# Nanobody mutations at an interface with 4-hydroxy-tetrahydrodipicolinate reductase

Target, bacterial 4-hydroxy-tetrahydrodipicolinate reductase: MMNVLINGYLGKMGQAVVKAINDSDKFNLVCCVDINSEASDSNFSKLSEVREEVIRDTHCVIDFSNASGFMESAKFSLSNSIPFVSGSTGYSQANLDDIKHLADEKKVGVALCSNFSTGAILMSHIGSIAAKFYEYAELIESHHENKVDAPSGTSISIADAVSEGNPNRFKKVDSEVNKISNTRGGDGAGVNIHSLRLPGIIARHELIFGAKGENLTIIHNSSDRESFMPGVLLAAEHVVKNNEFIVGLENILGL

Starting nanobody, numbered sequentially along the chain: EVQLVESGGGLVRAGGSLRLSCAASLRSDTLVIVSMGWFRQDPGKEREFVAAIRWYNGRTSYPDSVKGRFTISKDNARNAVYLQMNNLKPEDTAVYYCAVRGSDQKTGLSQYYWGQGTQVTVSS

All structures and all gains, losses and ties described here were computed, not measured.

## The CDR1 and CDR3 loops

Round 1 introduced Asp29→Trp and Leu109→Thr into the starting nanobody, the initial reference. Asp29 in CDR1 grazed the target's Ser92 and Gln93, while Leu109 in CDR3 rested against the target's Ile156 and Gly188. The variant underperformed in silico and was dropped. It could not be placed reliably on the target. A small, polar threonine may cover that nonpolar patch poorly, but the bulky tryptophan could equally have been responsible.

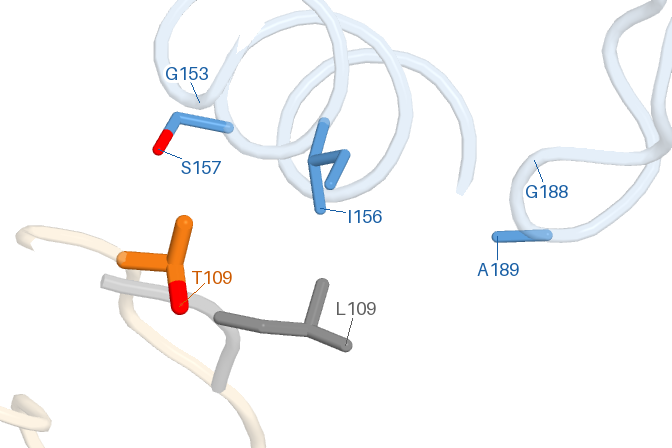
Leu109→Thr near the target's Ile156, Gly188 and Ala189, with the old side chain in gray, the new one in orange and target residues in blue. In every panel, a dashed line is a polar contact in that particular model; only those that persist from model to model count as bonds in the text.

Round 2 paired Leu26→Ser with Ser110→His. Leu26 in CDR1 lay against the target's Gln93, and Ser110 in CDR3 hydrogen-bonded to the target's Asp160. This pair underperformed the reference by a wide margin and was discarded. No dependable binding mode emerged. Histidine may be too large to reproduce serine's short hydrogen bond, although the loss of the leucine was not assessed separately.

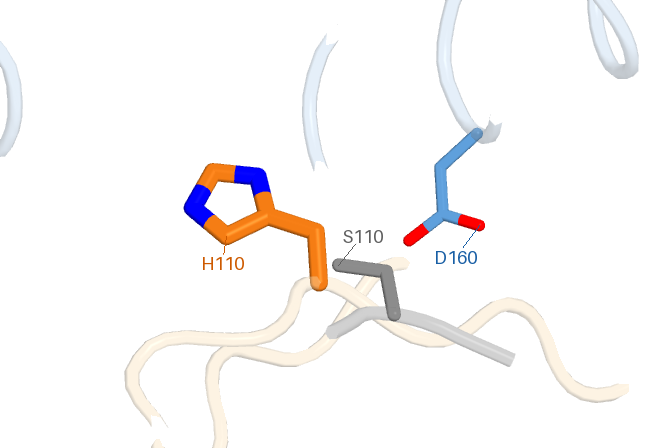
Ser110→His beside the target's Asp160.

## CDR2 and the target's Gly90 loop

Round 3 combined Asn57→Ser in CDR2 with Gln105→Ile in CDR3. Asn57 had formed a hydrogen bond with the target's Asn251, and Gln105 had leaned on the target's Gly90. The variant outperformed the reference in silico and replaced it. Ser57 only brushed the target's Phe245, and Ile105 made light contact with the target's Gly90 and Tyr91. Elsewhere, the nanobody's Arg59 gained a salt bridge to the target's Glu244, and framework Trp114 settled against the target's Pro167. These additions suggested a small shift in how the nanobody sat, but this round could not divide the credit between the mutations.

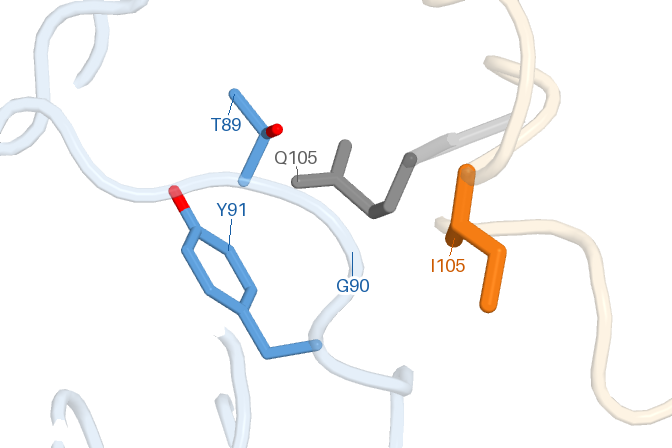
Gln105→Ile beside the target's Thr89, Gly90 and Tyr91.

Round 4 tested Arg59→Tyr alone. Besides its salt bridge with the target's Glu244, this CDR2 arginine lay along the target's Asn251 and hydrogen-bonded to its backbone. Tyrosine outperformed arginine, and the variant became the reference. Tyr59 hydrogen-bonded to Glu244, stayed against Asn251 and added contact with the target's Ile246. The site probably suited a rigid ring that could cover nonpolar surface while still offering a hydroxyl to the carboxylate.

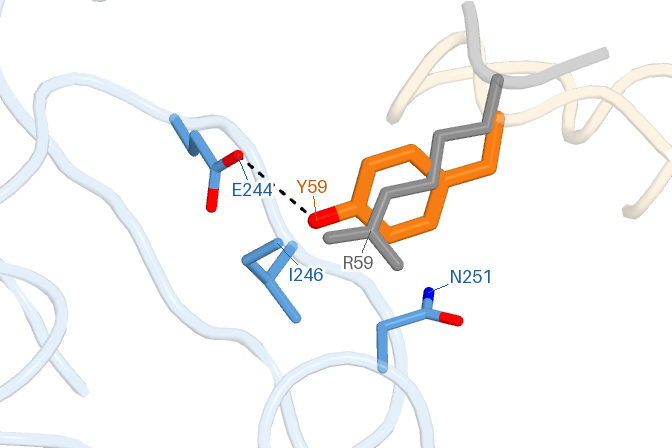
Arg59→Tyr among the target's Glu244, Ile246 and Asn251.

## CDR1 near the target's Gln93 and Glu164

Round 5 made two CDR1 mutations, Ile33→Val and Ser35→Met. Ile33 sat against the target's Gln93 and formed a backbone hydrogen bond with it, whereas Ser35 just reached the target's Glu164. In silico, the double mutant underperformed heavily and was set aside. Its position on the target was too uncertain to show which change mattered.

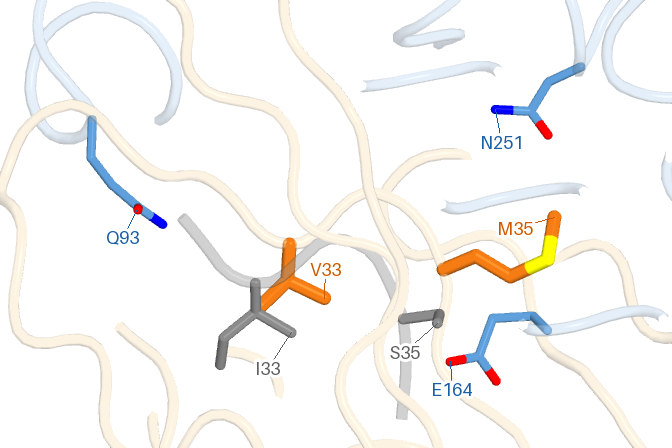
Ile33→Val and Ser35→Met, shown with the target's Gln93, Glu164 and Asn251.

In round 6, Ser35→Met was made by itself, replacing the serine at the edge of the target's Glu164. It too underperformed by a large margin, and the reference stood. Again there was no trustworthy model of the complex, so contacts offered no explanation. In this sequence background, methionine was enough to cause a loss like that of round 5.

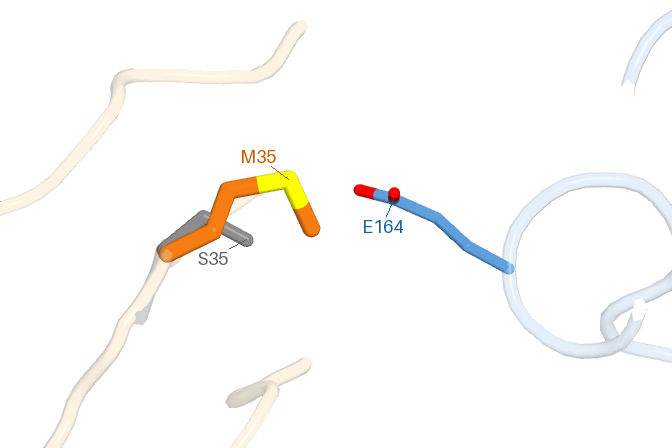
Ser35→Met near the target's Glu164, with the variant overlaid on the earlier design's pose.

Round 7 joined Ile33→Val with Val34→Thr. Ile33 engaged the target's Gln93 as before, while its CDR1 neighbor Val34 had no consistent partner on the target. The variant underperformed the reference and was not kept. Val33 retained both the backbone hydrogen bond and the close contact with Gln93, and Thr34 stayed off the target, so the contacts did not account for the loss. A polar group at position 34 may have weakened the loop's internal support.

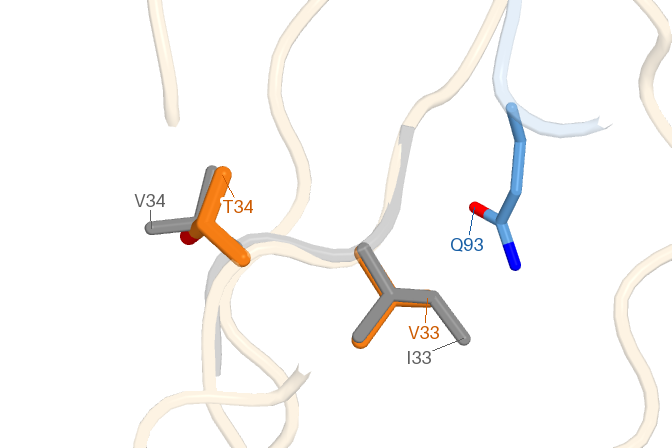
Ile33→Val and Val34→Thr, shown with the target's Gln93.

## CDR3 and CDR2 along the target's loop and helices

Round 8 applied the reversion Ile105→Gln to a CDR3 residue that skimmed the target's Gly90, Tyr91 and Ser92. Glutamine underperformed in silico, so isoleucine stayed. Gln105 did form a hydrogen bond to the backbone of Gly90, but an exposed bond of this kind competes with water and may have been worth less than light nonpolar contact. The result indicated that Ile105 had contributed to the gain in round 3.

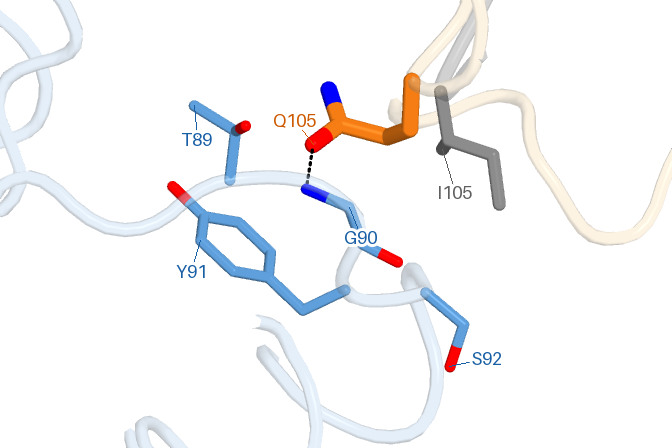
Ile105→Gln alongside the target's Thr89, Gly90, Tyr91 and Ser92.

Round 9 altered CDR2 with Arg54→Leu and Ser57→Thr. Arg54 formed a salt bridge with the target's Glu164, and Ser57 lay at the fringe of the target's Phe245 and Asn251. The pair underperformed severely and was rejected. No convincing docked arrangement was found. Removing the charge that complemented Glu164 was the likelier cause, though an effect of the branched threonine could not be excluded.

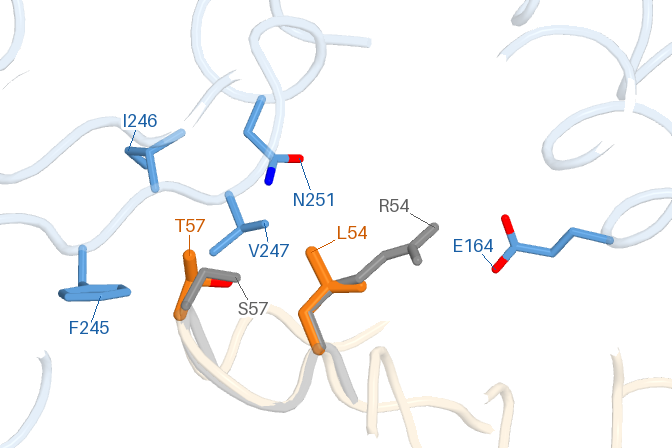
Arg54→Leu and Ser57→Thr near the target's Glu164, Phe245 and Asn251, with the variant overlaid on the earlier design's pose.

Round 10 brought together Ile33→Val, at the contact with the target's Gln93, and Ser103→Lys, at a CDR3 position with no persistent target contact. The variant performed on a par with the reference, which was retained. Val33 again preserved the interactions with Gln93, and Lys103 made glancing contact with the target's Asp160. Either both mutations were nearly neutral or their effects offset each other.

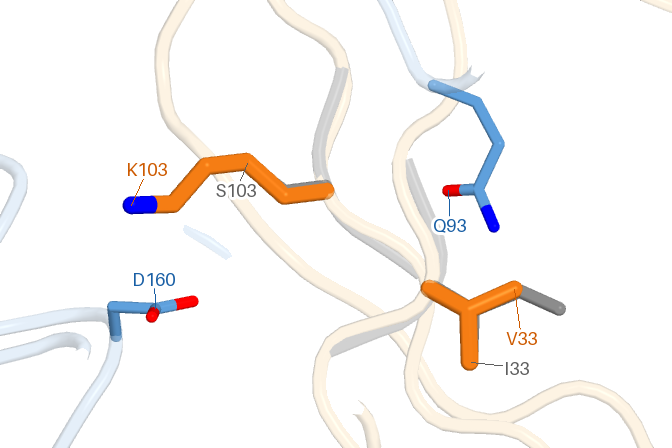
Ile33→Val and Ser103→Lys, shown with the target's Gln93 and Asp160.

## The target's Ser92–Lys100 and Ile156–Glu164 surfaces

Round 11 combined Val32→Ile with Tyr56→Phe. Val32 in CDR1 abutted the target's Ser92 and Gln93. Tyr56 in CDR2 nestled among the target's Leu96, Asp97, Lys100 and Phe245, and hydrogen-bonded to Asp97. The variant greatly underperformed in silico and went no further. Its binding mode was unresolved. Phenylalanine lacks the hydroxyl for the bond to Asp97, a plausible cause, but the larger residue at position 32 may also have contributed.

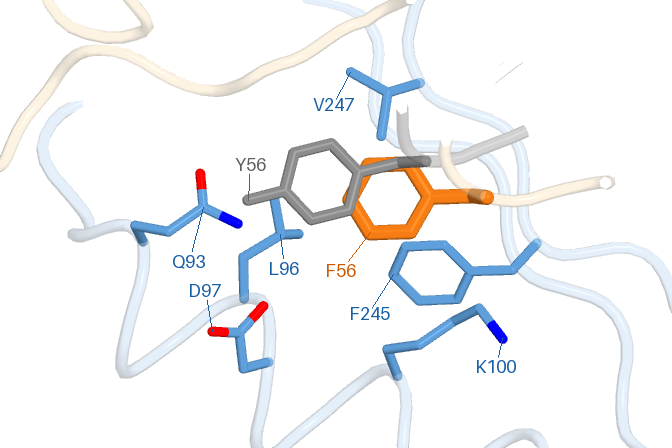
Tyr56→Phe among the target's Leu96, Asp97, Lys100 and Phe245.

Round 12 put Ser35→Met together with Ser103→Lys. Ser35 had only marginal contact with the target's Glu164, and Ser103 had no regular contact with the target. The combination outperformed the reference and took its place. Met35 now lay firmly against Glu164, Lys103 grazed the target's Asp160, and the nanobody's Arg101 gained a salt bridge to Glu164. Because methionine alone had caused a large loss on the same reference, its effect evidently depended on Lys103. The added positive charge near this acidic helix may have favored an arrangement that accommodated methionine, although the lysine's slight contact did not establish this.

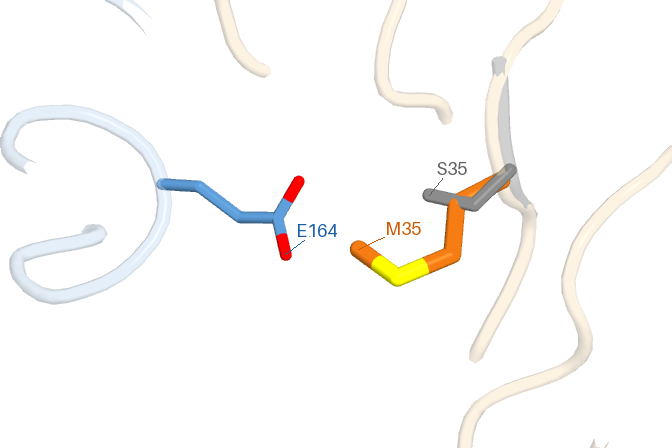
Ser35→Met against the target's Glu164.

Round 13 tested Val32→Met with Leu109→Val. Val32 bordered the target's Ser92 and Gln93, and Leu109 spanned the target's Ile156, Asp160 and Gly188. This variant underperformed by a wide margin, leaving the reference unchanged. Met32 reached the target's Tyr91, Gln93 and Leu96, and the nanobody's Tyr56 picked up the target's Val247, but Val109 kept only a faint contact with Ile156. The nanobody's Ser110 lost its backbone hydrogen bond with Asp160, and its Tyr112 lost both hydrogen bonding and close contact with the target's Glu164. CDR3 appeared to have loosened from the helix, either because valine was too short or because methionine tilted the nanobody.

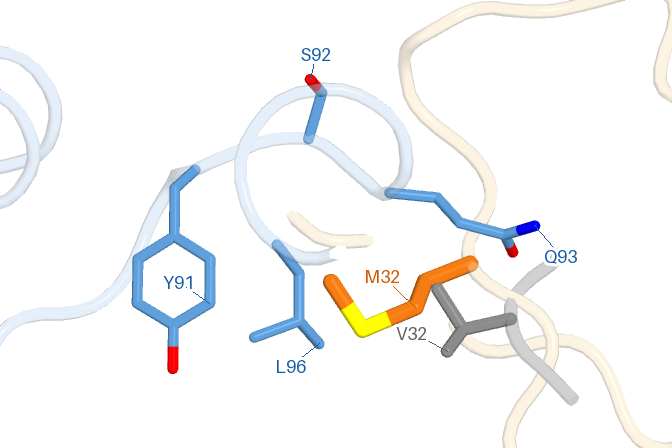
Val32→Met near the target's Tyr91, Ser92, Gln93 and Leu96.

Round 14 examined Tyr56→Phe alone, at the residue that hydrogen-bonded to the target's Asp97 and contacted its Leu96, Lys100 and Phe245. The mutant underperformed sharply in silico, and tyrosine was kept. Phe56 still touched Leu96 and Phe245 and reached the target's Val247, but it no longer engaged Asp97 or Lys100. The nanobody's Ile33 also lost its close fit against the target's Gln93. The hydroxyl therefore seemed to hold the ring in position and help seat neighboring CDR1, consistent with round 11.

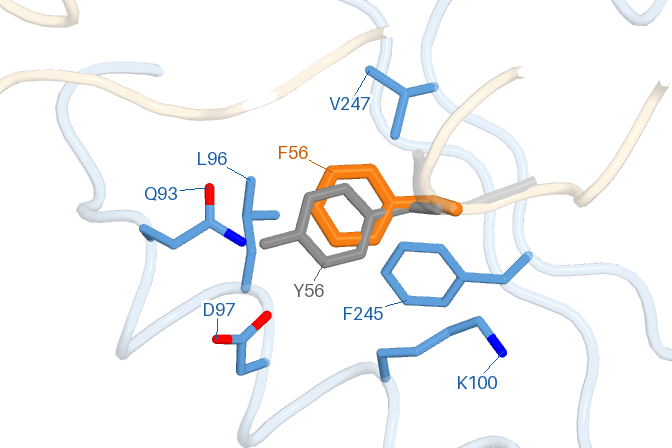
Tyr56→Phe, shown with the target's Leu96, Asp97, Phe245 and Val247.

Round 15 introduced Asp29→His at a CDR1 position that just touched the target's Ser92. The variant matched the reference in silico and was not adopted. His29 made the same marginal contact, suggesting that the negative charge at this peripheral site mattered little.

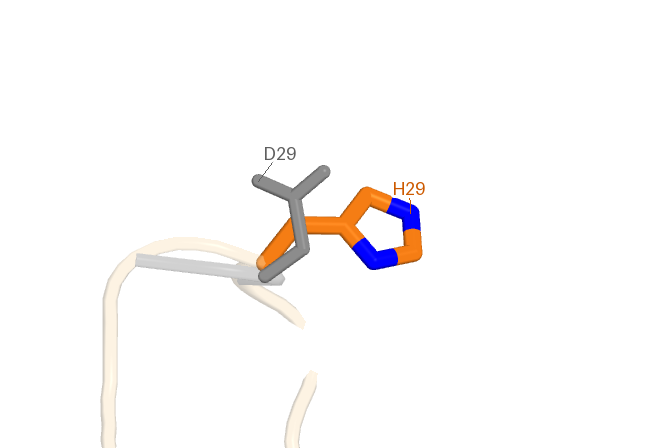
Asp29→His, with no target residue close enough to be drawn.

## The assembled interface

The best design was the reference established in round 12, carrying Ser35→Met, Asn57→Ser, Arg59→Tyr, Ser103→Lys and Gln105→Ile. It far outperformed the starting nanobody in silico, and its interface was predicted with confidence.

Its sequence was: EVQLVESGGGLVRAGGSLRLSCAASLRSDTLVIVMMGWFRQDPGKEREFVAAIRWYSGYTSYPDSVKGRFTISKDNARNAVYLQMNNLKPEDTAVYYCAVRGKDIKTGLSQYYWGQGTQVTVSS

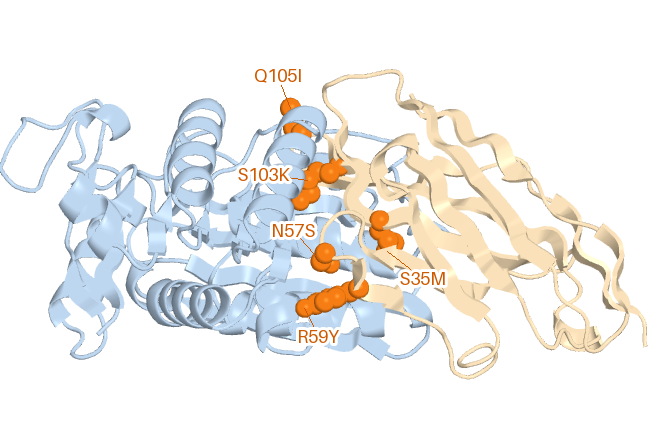
The whole final complex, with the target in pale blue, the nanobody in pale orange and side chains that differ from the start as orange spheres.

The predictions favored positive charge and hydrogen-bonding groups facing the target's acidic Asp160 and Glu164, supplied by the nanobody's Arg54, Arg101, Ser110 and Tyr112. Met35 was favored there only in the company of Lys103. The single mutations supported tyrosine at position 56, with its hydroxyl on the target's Asp97, tyrosine at 59 beside the target's Glu244 and Ile246, and nonpolar isoleucine at 105 on the target's Gly90 loop. The model also placed the nanobody's Val32 and Ile33 against the target's Gln93, its Leu109 over the target's Ile156 and Gly188, and its framework Phe39 and Trp114 against the target's Pro167.

The changes most clearly disfavored were removing the Tyr56 hydroxyl, introducing Met35 without Lys103 and returning position 105 to glutamine. On weaker evidence from paired mutations, the predictions also argued against shortening the nanobody's Leu109, enlarging its Val32 or Ser110, making Val34 polar and removing the charge of Arg54.